The target was the TfoX N-terminal domain-containing protein from Tersicoccus.

Target sequence: MDVEALVTQLAVDLQGEGVTTGEAFGGSGLFVAGHPFACLNGDTMAFRLGRNTAAARDALALEGSGDFSPAGDGVVETGWVAVPVEQVSEWNRLAEAALRNVRG

Starting nanobody, numbered sequentially along the chain: QVQLVESGGGLVQAGGSLRLSCAASGSISDRYIMGWYRQAPGKQRELVATIFSTGFQLYADSVKGRFTISRDNAKNTVYLQMNSLKPEDTAVYYCRHTQFRSFGSASYWGQGTQVTVSS

In silico complex, binder last:
Amino acid sequence: MDVEALVTQLAVDLQGEGVTTGEAFGGSGLFVAGHPFACLNGDTMAFRLGRNTAAARDALALEGSGDFSPAGDGVVETGWVAVPVEQVSEWNRLAEAALRNVRG
Amino acid sequence: QVQLVESGGGLVQAGGSLRLSCAASGSISDRYIMGWYRQAPGKQRELVATIFSTGFQLYADSVKGRFTISRDNAKNTVYLQMNSLKPEDTAVYYCRHTQFRSFGSASYWGQGTQVTVSS
Repeated sequence: MDVEALVTQLAVDLQGEGVTTGEAFGGSGLFVAGHPFACLNGDTMAFRLGRNTAAARDALALEGSGDFSPAGDGVVETGWVAVPVEQVSEWNRLAEAALRNVRG
Repeated sequence: QVQLVESGGGLVQAGGSLRLSCAASGSISDRYIMGWYRQAPGKQRELVATIFSTGFQLYADSVKGRFTISRDNAKNTVYLQMNSLKPEDTAVYYCRHTQFRSFGSASYWGQGTQVTVSS
């Protein structure tokens, strides 16, 4: 999968919202006002949906989704949900939801 | 409510070609993503190809260069052109349609079409 090209495409889709790309957690990430709200970790994309939000619960219900542990050591990033590439058709809307969460 | 009808599967010899179609009908939004998945017996369903509303295309490494996803927006139909077919491409192929709604998204699956590639 060329998921790196997809991150670039997501940034283009959201550029009118002030979204840029950068490195987050050792992978390609999406940023707004210097704050990461999505990032790649292998063939998984993590979204900053907030702690105990409806958006986070919706994302966790997607098959294969779960807590985000960027180092793979069991330490989770609170407020982030990892969503596998098999759910790639959900990534655009999840990126928009994460953007809304970070902007407040 | 979106209904999906897959067609174009069948039996083909290795090296051959097939073209799958997935026709969507019902309440289709402006923003949708369509994809093809496949499942071989005893294996997990895997993503094959996705086409985004922007025209961006994503392919599994195992099919890149051999398969091409395309769409005809006037017909709400997505195609998967499968060339240079191999026995390992044998699977049931499913179309998935995902669209955004006011309250999240909705995903719909077709019933599947069998592709069998003989050696």

All structures and effects on binding were computed, and none was measured.

The first variant, R101S/G104T, altered CDR3, where R101 had no stable contact and G104 only grazed target R93. It probably improved binding and became the incumbent. Both new residues lay at the fringe of R93, while the binder's S102 gained hydrogen bonds to target E96 and R100. The benefit may have come indirectly, through the shape of the loop.

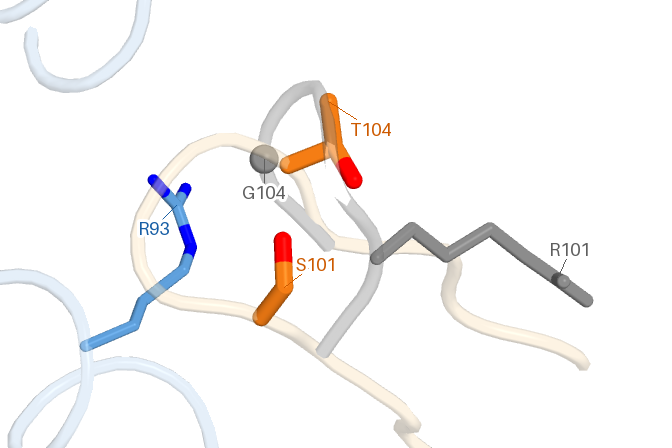
R101S/G104T near target R93, with old side chains in gray, new ones in orange and target residues in blue. Each close-up shows one of several predicted models, with close polar atoms joined by dashes; a bond that most other predictions lack is treated as absent in the text.

T54D/F56V changed CDR2, where T54 brushed target D13 and F56 rested against target A5 and L6. The model suggested much lower affinity than before, and no reliable bound arrangement emerged. Aspartate may have been repelled by D13, and valine may have been too short to cover the hydrophobic patch.

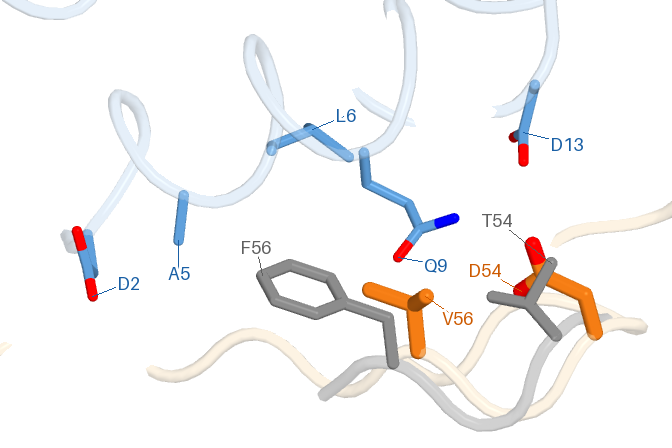
T54D/F56V overlaid on the earlier design's pose, with target D2, A5, L6, Q9 and D13.

F100T/S107N replaced a CDR3 ring lying against target N92 and R93 and a serine just within reach of target E90. This variant was predicted to bind better, and both swaps were carried forward. T100 still leaned on R93, and N107 formed a hydrogen bond to E90, although the binder's S102 gave up its recently gained bonds. The longer amide plausibly reached a carboxylate that serine could not, but its share of the gain was not isolated.

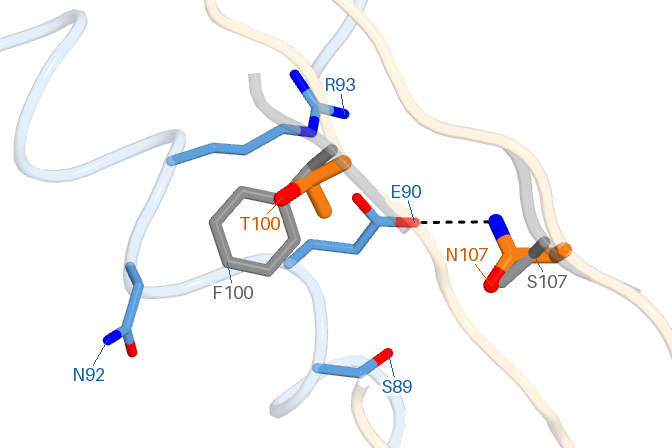
F100T/S107N with target S89, E90, N92 and R93.

F56L/T104A exchanged the ring on target A5 and L6 and the threonine at the edge of target R93. Predicted affinity stood about level with that of the incumbent, which was retained. Leucine covered the same residues, and alanine stayed peripheral. Elsewhere, the binder's L58 left target D2 and V88, while its R45 formed a salt bridge with target E63. A sizeable aliphatic side chain apparently could stand in for the ring at position 56.

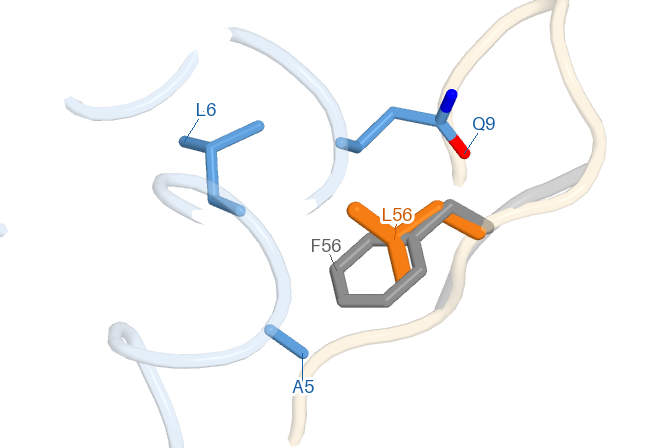
F56L with target A5, L6 and Q9.

T100L/N107T replaced the threonine against target R93 and the asparagine bonded to target E90. The result was probably a worse binder. L100 kept the contact with R93, but T107 scarcely reached E90. Contacts also shifted elsewhere, with the binder's F52 moving from target V88 to N92, yet the missing hydrogen bond offered the simplest explanation.

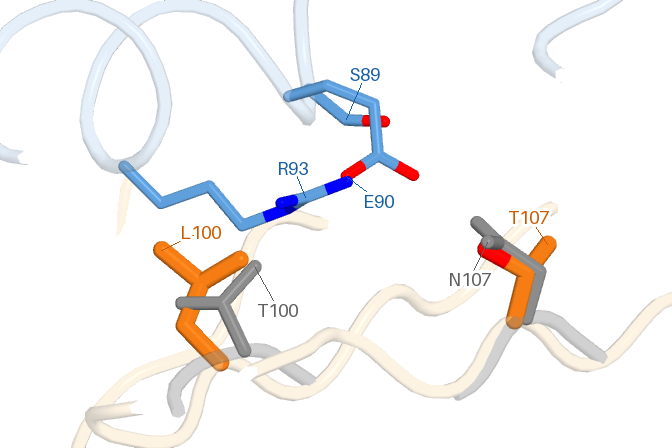
T100L/N107T with target S89, E90 and R93.

F56S/Y59R removed the ring on target A5 and L6 together with a CDR2 tyrosine that skimmed target M1 and D2. With the incumbent as the baseline, it lowered predicted affinity. R59 was as marginal as the tyrosine had been, whereas S56 left the patch and only brushed target Q9. A small polar side chain probably could not bury the surface that phenylalanine or leucine covered.

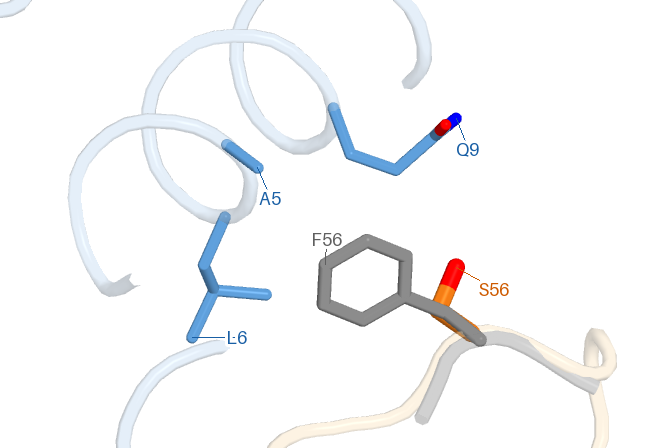
F56S with target A5, L6 and Q9.

In F103Q/N107E, the outgoing CDR3 residues were a phenylalanine against target R100 and the hydrogen-bond partner of target E90. The swaps probably impaired binding severely. Q103 found no lasting contact, and E107 placed a negative charge beside E90. Repulsion in place of a hydrogen bond was a likely cause, possibly compounded by the loss of the ring.

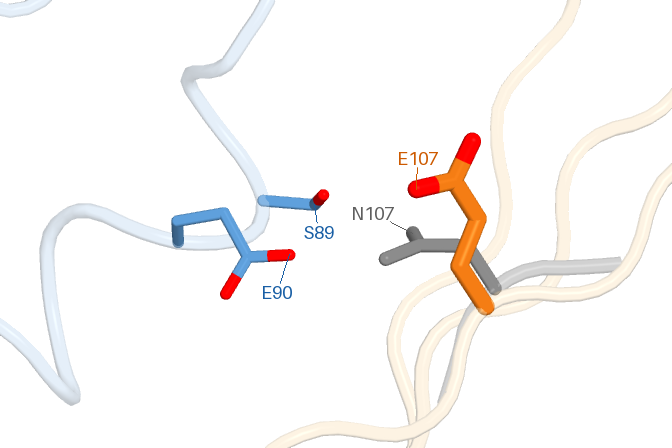
N107E with target S89 and E90.

F52L/S101H changed a CDR2 ring seated on target L6 and V88 and a serine at the margin of target R93. The model put affinity far below its previous level and could not place the binder with confidence. Leucine may have fitted poorly where a flat ring had lain, although an effect of histidine on CDR3 could not be excluded.

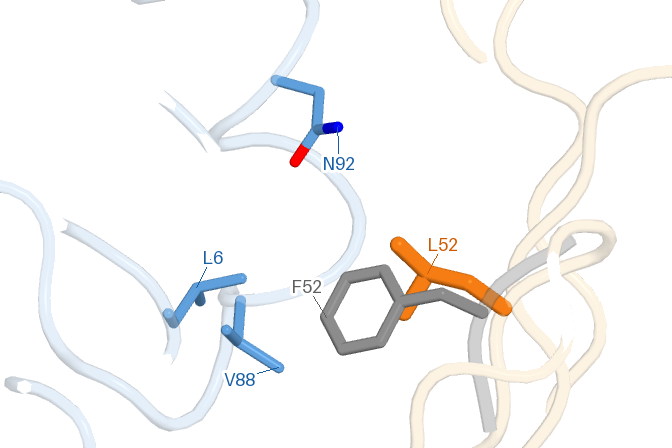
F52L overlaid on the earlier design's pose, with target L6, V88 and N92.

F56L/R96K again replaced the ring on target A5 and L6, along with a CDR3 arginine that hydrogen-bonded to target Q87 and the E86 backbone and formed a salt bridge with E90. This variant was expected to bind much worse. L56 still covered its patch, but K96 merely grazed target Q87 and S89, and the binder's F52 and L58 both left target V88. Since F56L had been tolerated earlier, lysine was the likelier culprit. It preserved the charge but lacked the branched guanidinium group that can engage several acceptors at once.

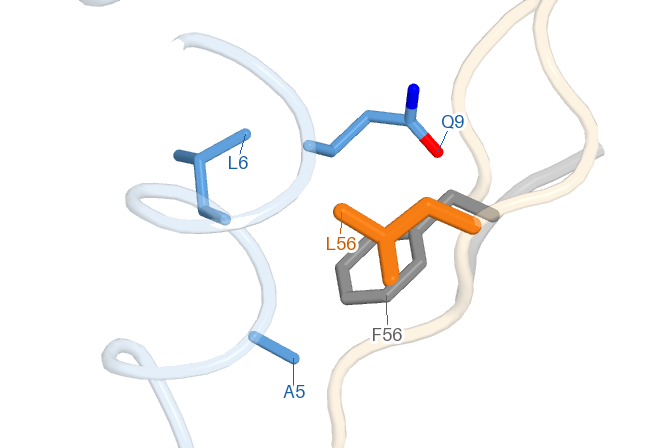
F56L with target A5, L6 and Q9.

F52Y/S105G altered the ring on target L6 and V88 and a CDR3 serine that hydrogen-bonded to target E90 while resting against R93. Computed affinity fell far below that of the incumbent. Y52 kept only L6, and G105 lost the bond to E90 and most of its contact with R93. The binder's T50 and T100 also disengaged from target V88 and R93, respectively. Glycine may have both removed an anchor and loosened the loop.

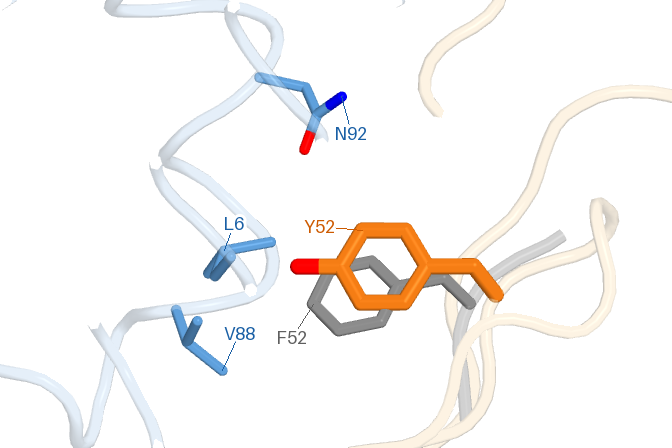
F52Y with target L6, V88 and N92.

T98S/S105H replaced a CDR3 threonine that both hydrogen-bonded to and pressed against target S89, and the serine between target E90 and R93. It was probably a weaker binder. S98 kept the hydrogen bond without the close packing, while H105 bonded to and lay against both E90 and R93. Elsewhere, the binder's F52 left target V88, and its S102 lost a backbone bond to target R100. The missing methyl group, or the strain of accommodating histidine, may have outweighed the added contacts.

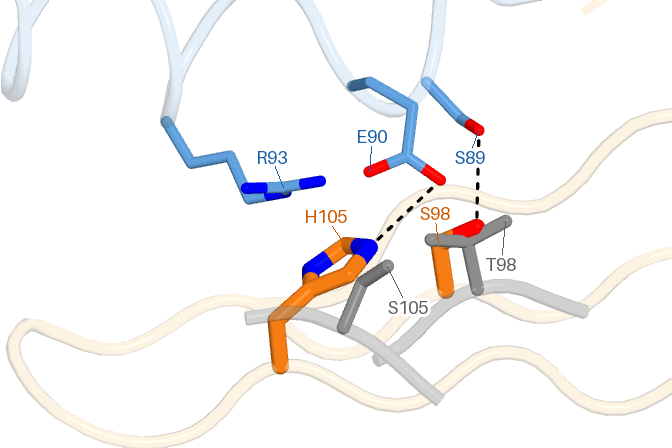
T98S/S105H with target S89, E90 and R93.

I33V/Q99D shortened a CDR1 residue lying against target S89 and changed a CDR3 glutamine with no persistent contact. Relative to the incumbent, it raised predicted affinity, and both swaps were kept. V33 still met S89, and D99 stayed off the target, so their own contacts did not explain the gain. The binder may have settled differently: its F52 shifted from target V88 to N92, F56 reached target Q9, and F103 met target A54.

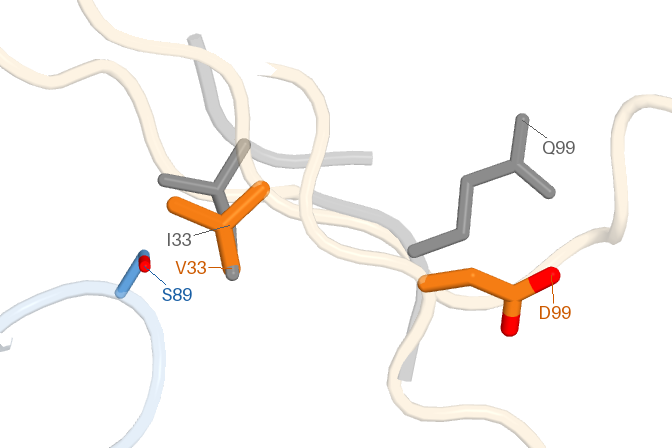
I33V/Q99D with target S89.

Y59F/T98L removed hydroxyl groups from the tyrosine bordering target M1 and D2 and the threonine bonded to target S89. It probably caused a large loss of binding, and no dependable complex was obtained. Leucine was bulkier than threonine and could not form its side-chain hydrogen bond, which made it a more plausible cause than the peripheral swap at position 59.

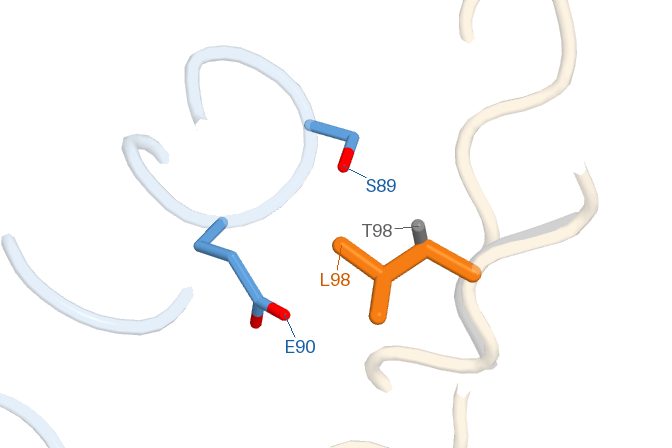
T98L overlaid on the earlier design's pose, with target S89 and E90.

F52A/S105A truncated the ring now on target L6 and N92 and the serine engaging target E90 and R93. The model indicated far lower affinity than before, with the binding geometry left uncertain. Hydrophobic cover and a hydrogen-bond donor had been removed together, and either loss could have been responsible.

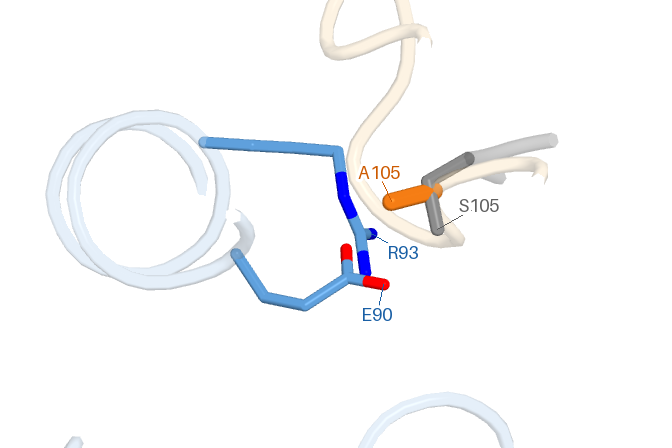
S105A overlaid on the earlier design's pose, with target E90 and R93.

F52Y/S102E added a hydroxyl to the ring on target L6 and N92 and replaced a CDR3 serine that lightly touched target R93. This variant was predicted to bind worse. Y52 hydrogen-bonded to the backbone of target V88 and stayed on N92 but left L6, while E102 formed no salt bridge with R93. The new bond may not have repaid the cost of burying a polar group.

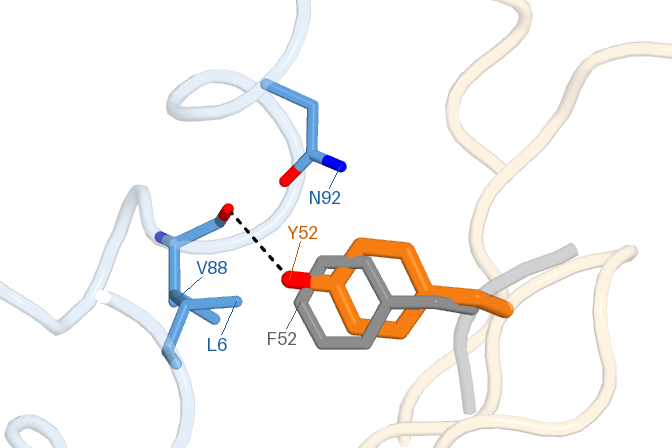
F52Y with target L6, V88 and N92.

T104S/N107S shortened a threonine on the periphery of target D58 and R93 and the asparagine bonded to target E90. Modelled affinity stood far below that of the incumbent. S104 remained marginal, and S107 no longer bonded to E90. The binder's T100 also left target R93, and its F103 left target A54 and A55. Together with the threonine and glutamate variants, this suggested that the asparagine at position 107 helped hold CDR3 in place.

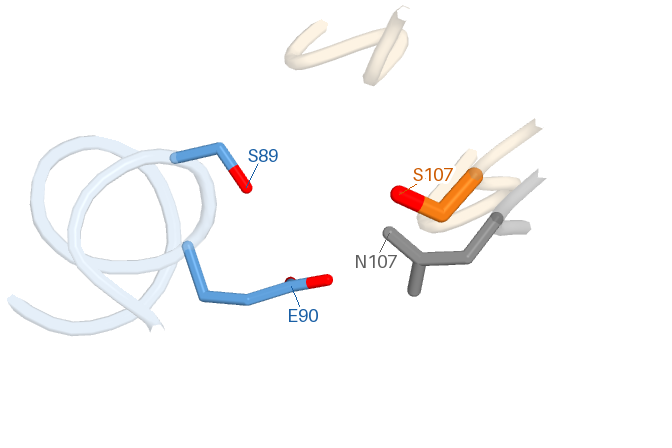
N107S with target S89 and E90.

F52Y/S105A again changed the ring on target L6 and N92 and the serine engaging target E90 and R93. The outcome was probably a much worse binder. Y52 kept both contacts and bonded to the target V88 backbone, whereas A105 remained on R93 without the bond to E90, and the binder's T100 slipped off R93. The loss was larger than when F52Y accompanied S102E, which pointed to the hydroxyl of S105 as important.

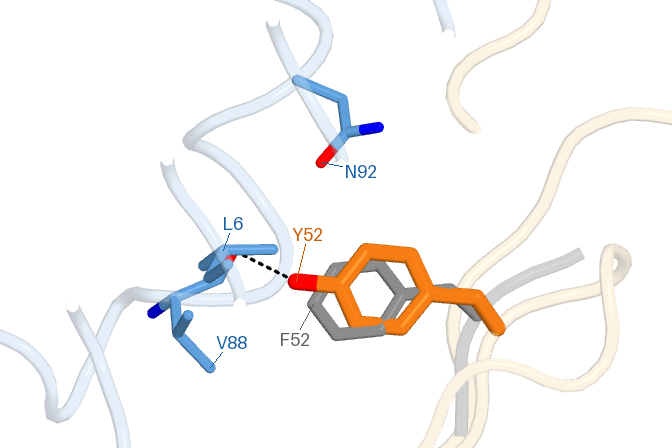
F52Y with target L6, V88 and N92.

L58V/R96Y replaced a CDR2 leucine against target D2 and L6 and the arginine linking target E86, Q87 and E90. Against the incumbent, it sharply lowered predicted affinity, and no credible binding mode was found. Tyrosine could not reproduce the arginine's salt bridge, and the shorter valine may have added to the loss.

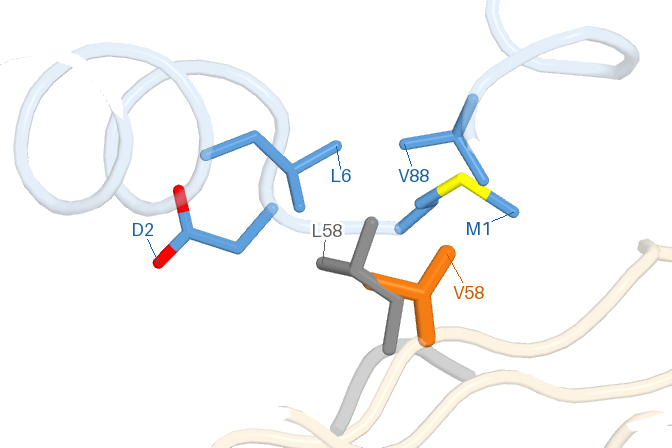
L58V overlaid on the earlier design's pose, with target M1, D2, L6 and V88.

The best design overall was therefore the I33V/Q99D variant, which carried I33V/Q99D/F100T/R101S/G104T/S107N relative to the start. It was predicted to bind far better than the starting nanobody, with a confidently modelled interface.

Final sequence: QVQLVESGGGLVQAGGSLRLSCAASGSISDRYVMGWYRQAPGKQRELVATIFSTGFQLYADSVKGRFTISRDNAKNTVYLQMNSLKPEDTAVYYCRHTDTSSFTSANYWGQGTQVTVSS

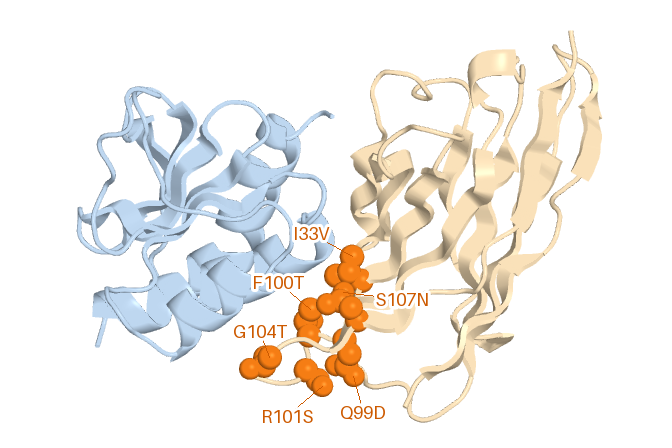
The final complex, with the target in pale blue, the binder in pale orange and side chains that differ from the start as orange spheres.

The predictions favored a binder that met the target's E86 to R93 stretch with precisely sized polar groups. In CDR3, this meant arginine at 96 for target E86, Q87 and E90, threonine at 98 for target S89, and serine at 105 and asparagine at 107 as hydrogen-bond donors to E90. Threonine at 100 sufficed against target R93, and phenylalanine at 103 covered target A54 and A55. Around the target's N-terminal helix, the predictions favored hydrophobic residues in CDR2: phenylalanine at 52, phenylalanine or leucine at 56, and leucine at 58. The binder's R31, Y37, L47, T50 and D61 also made contacts but were never varied.

Because swaps came in pairs, most single-residue preferences remained inferences. The predictions weighed against acidic residues near target E90 or D13, small side chains at 52 or 56, tyrosine at 52, and replacement of R96 even by lysine. They favored preserving these anchors and the donors around E90 while adjusting the residues beside them.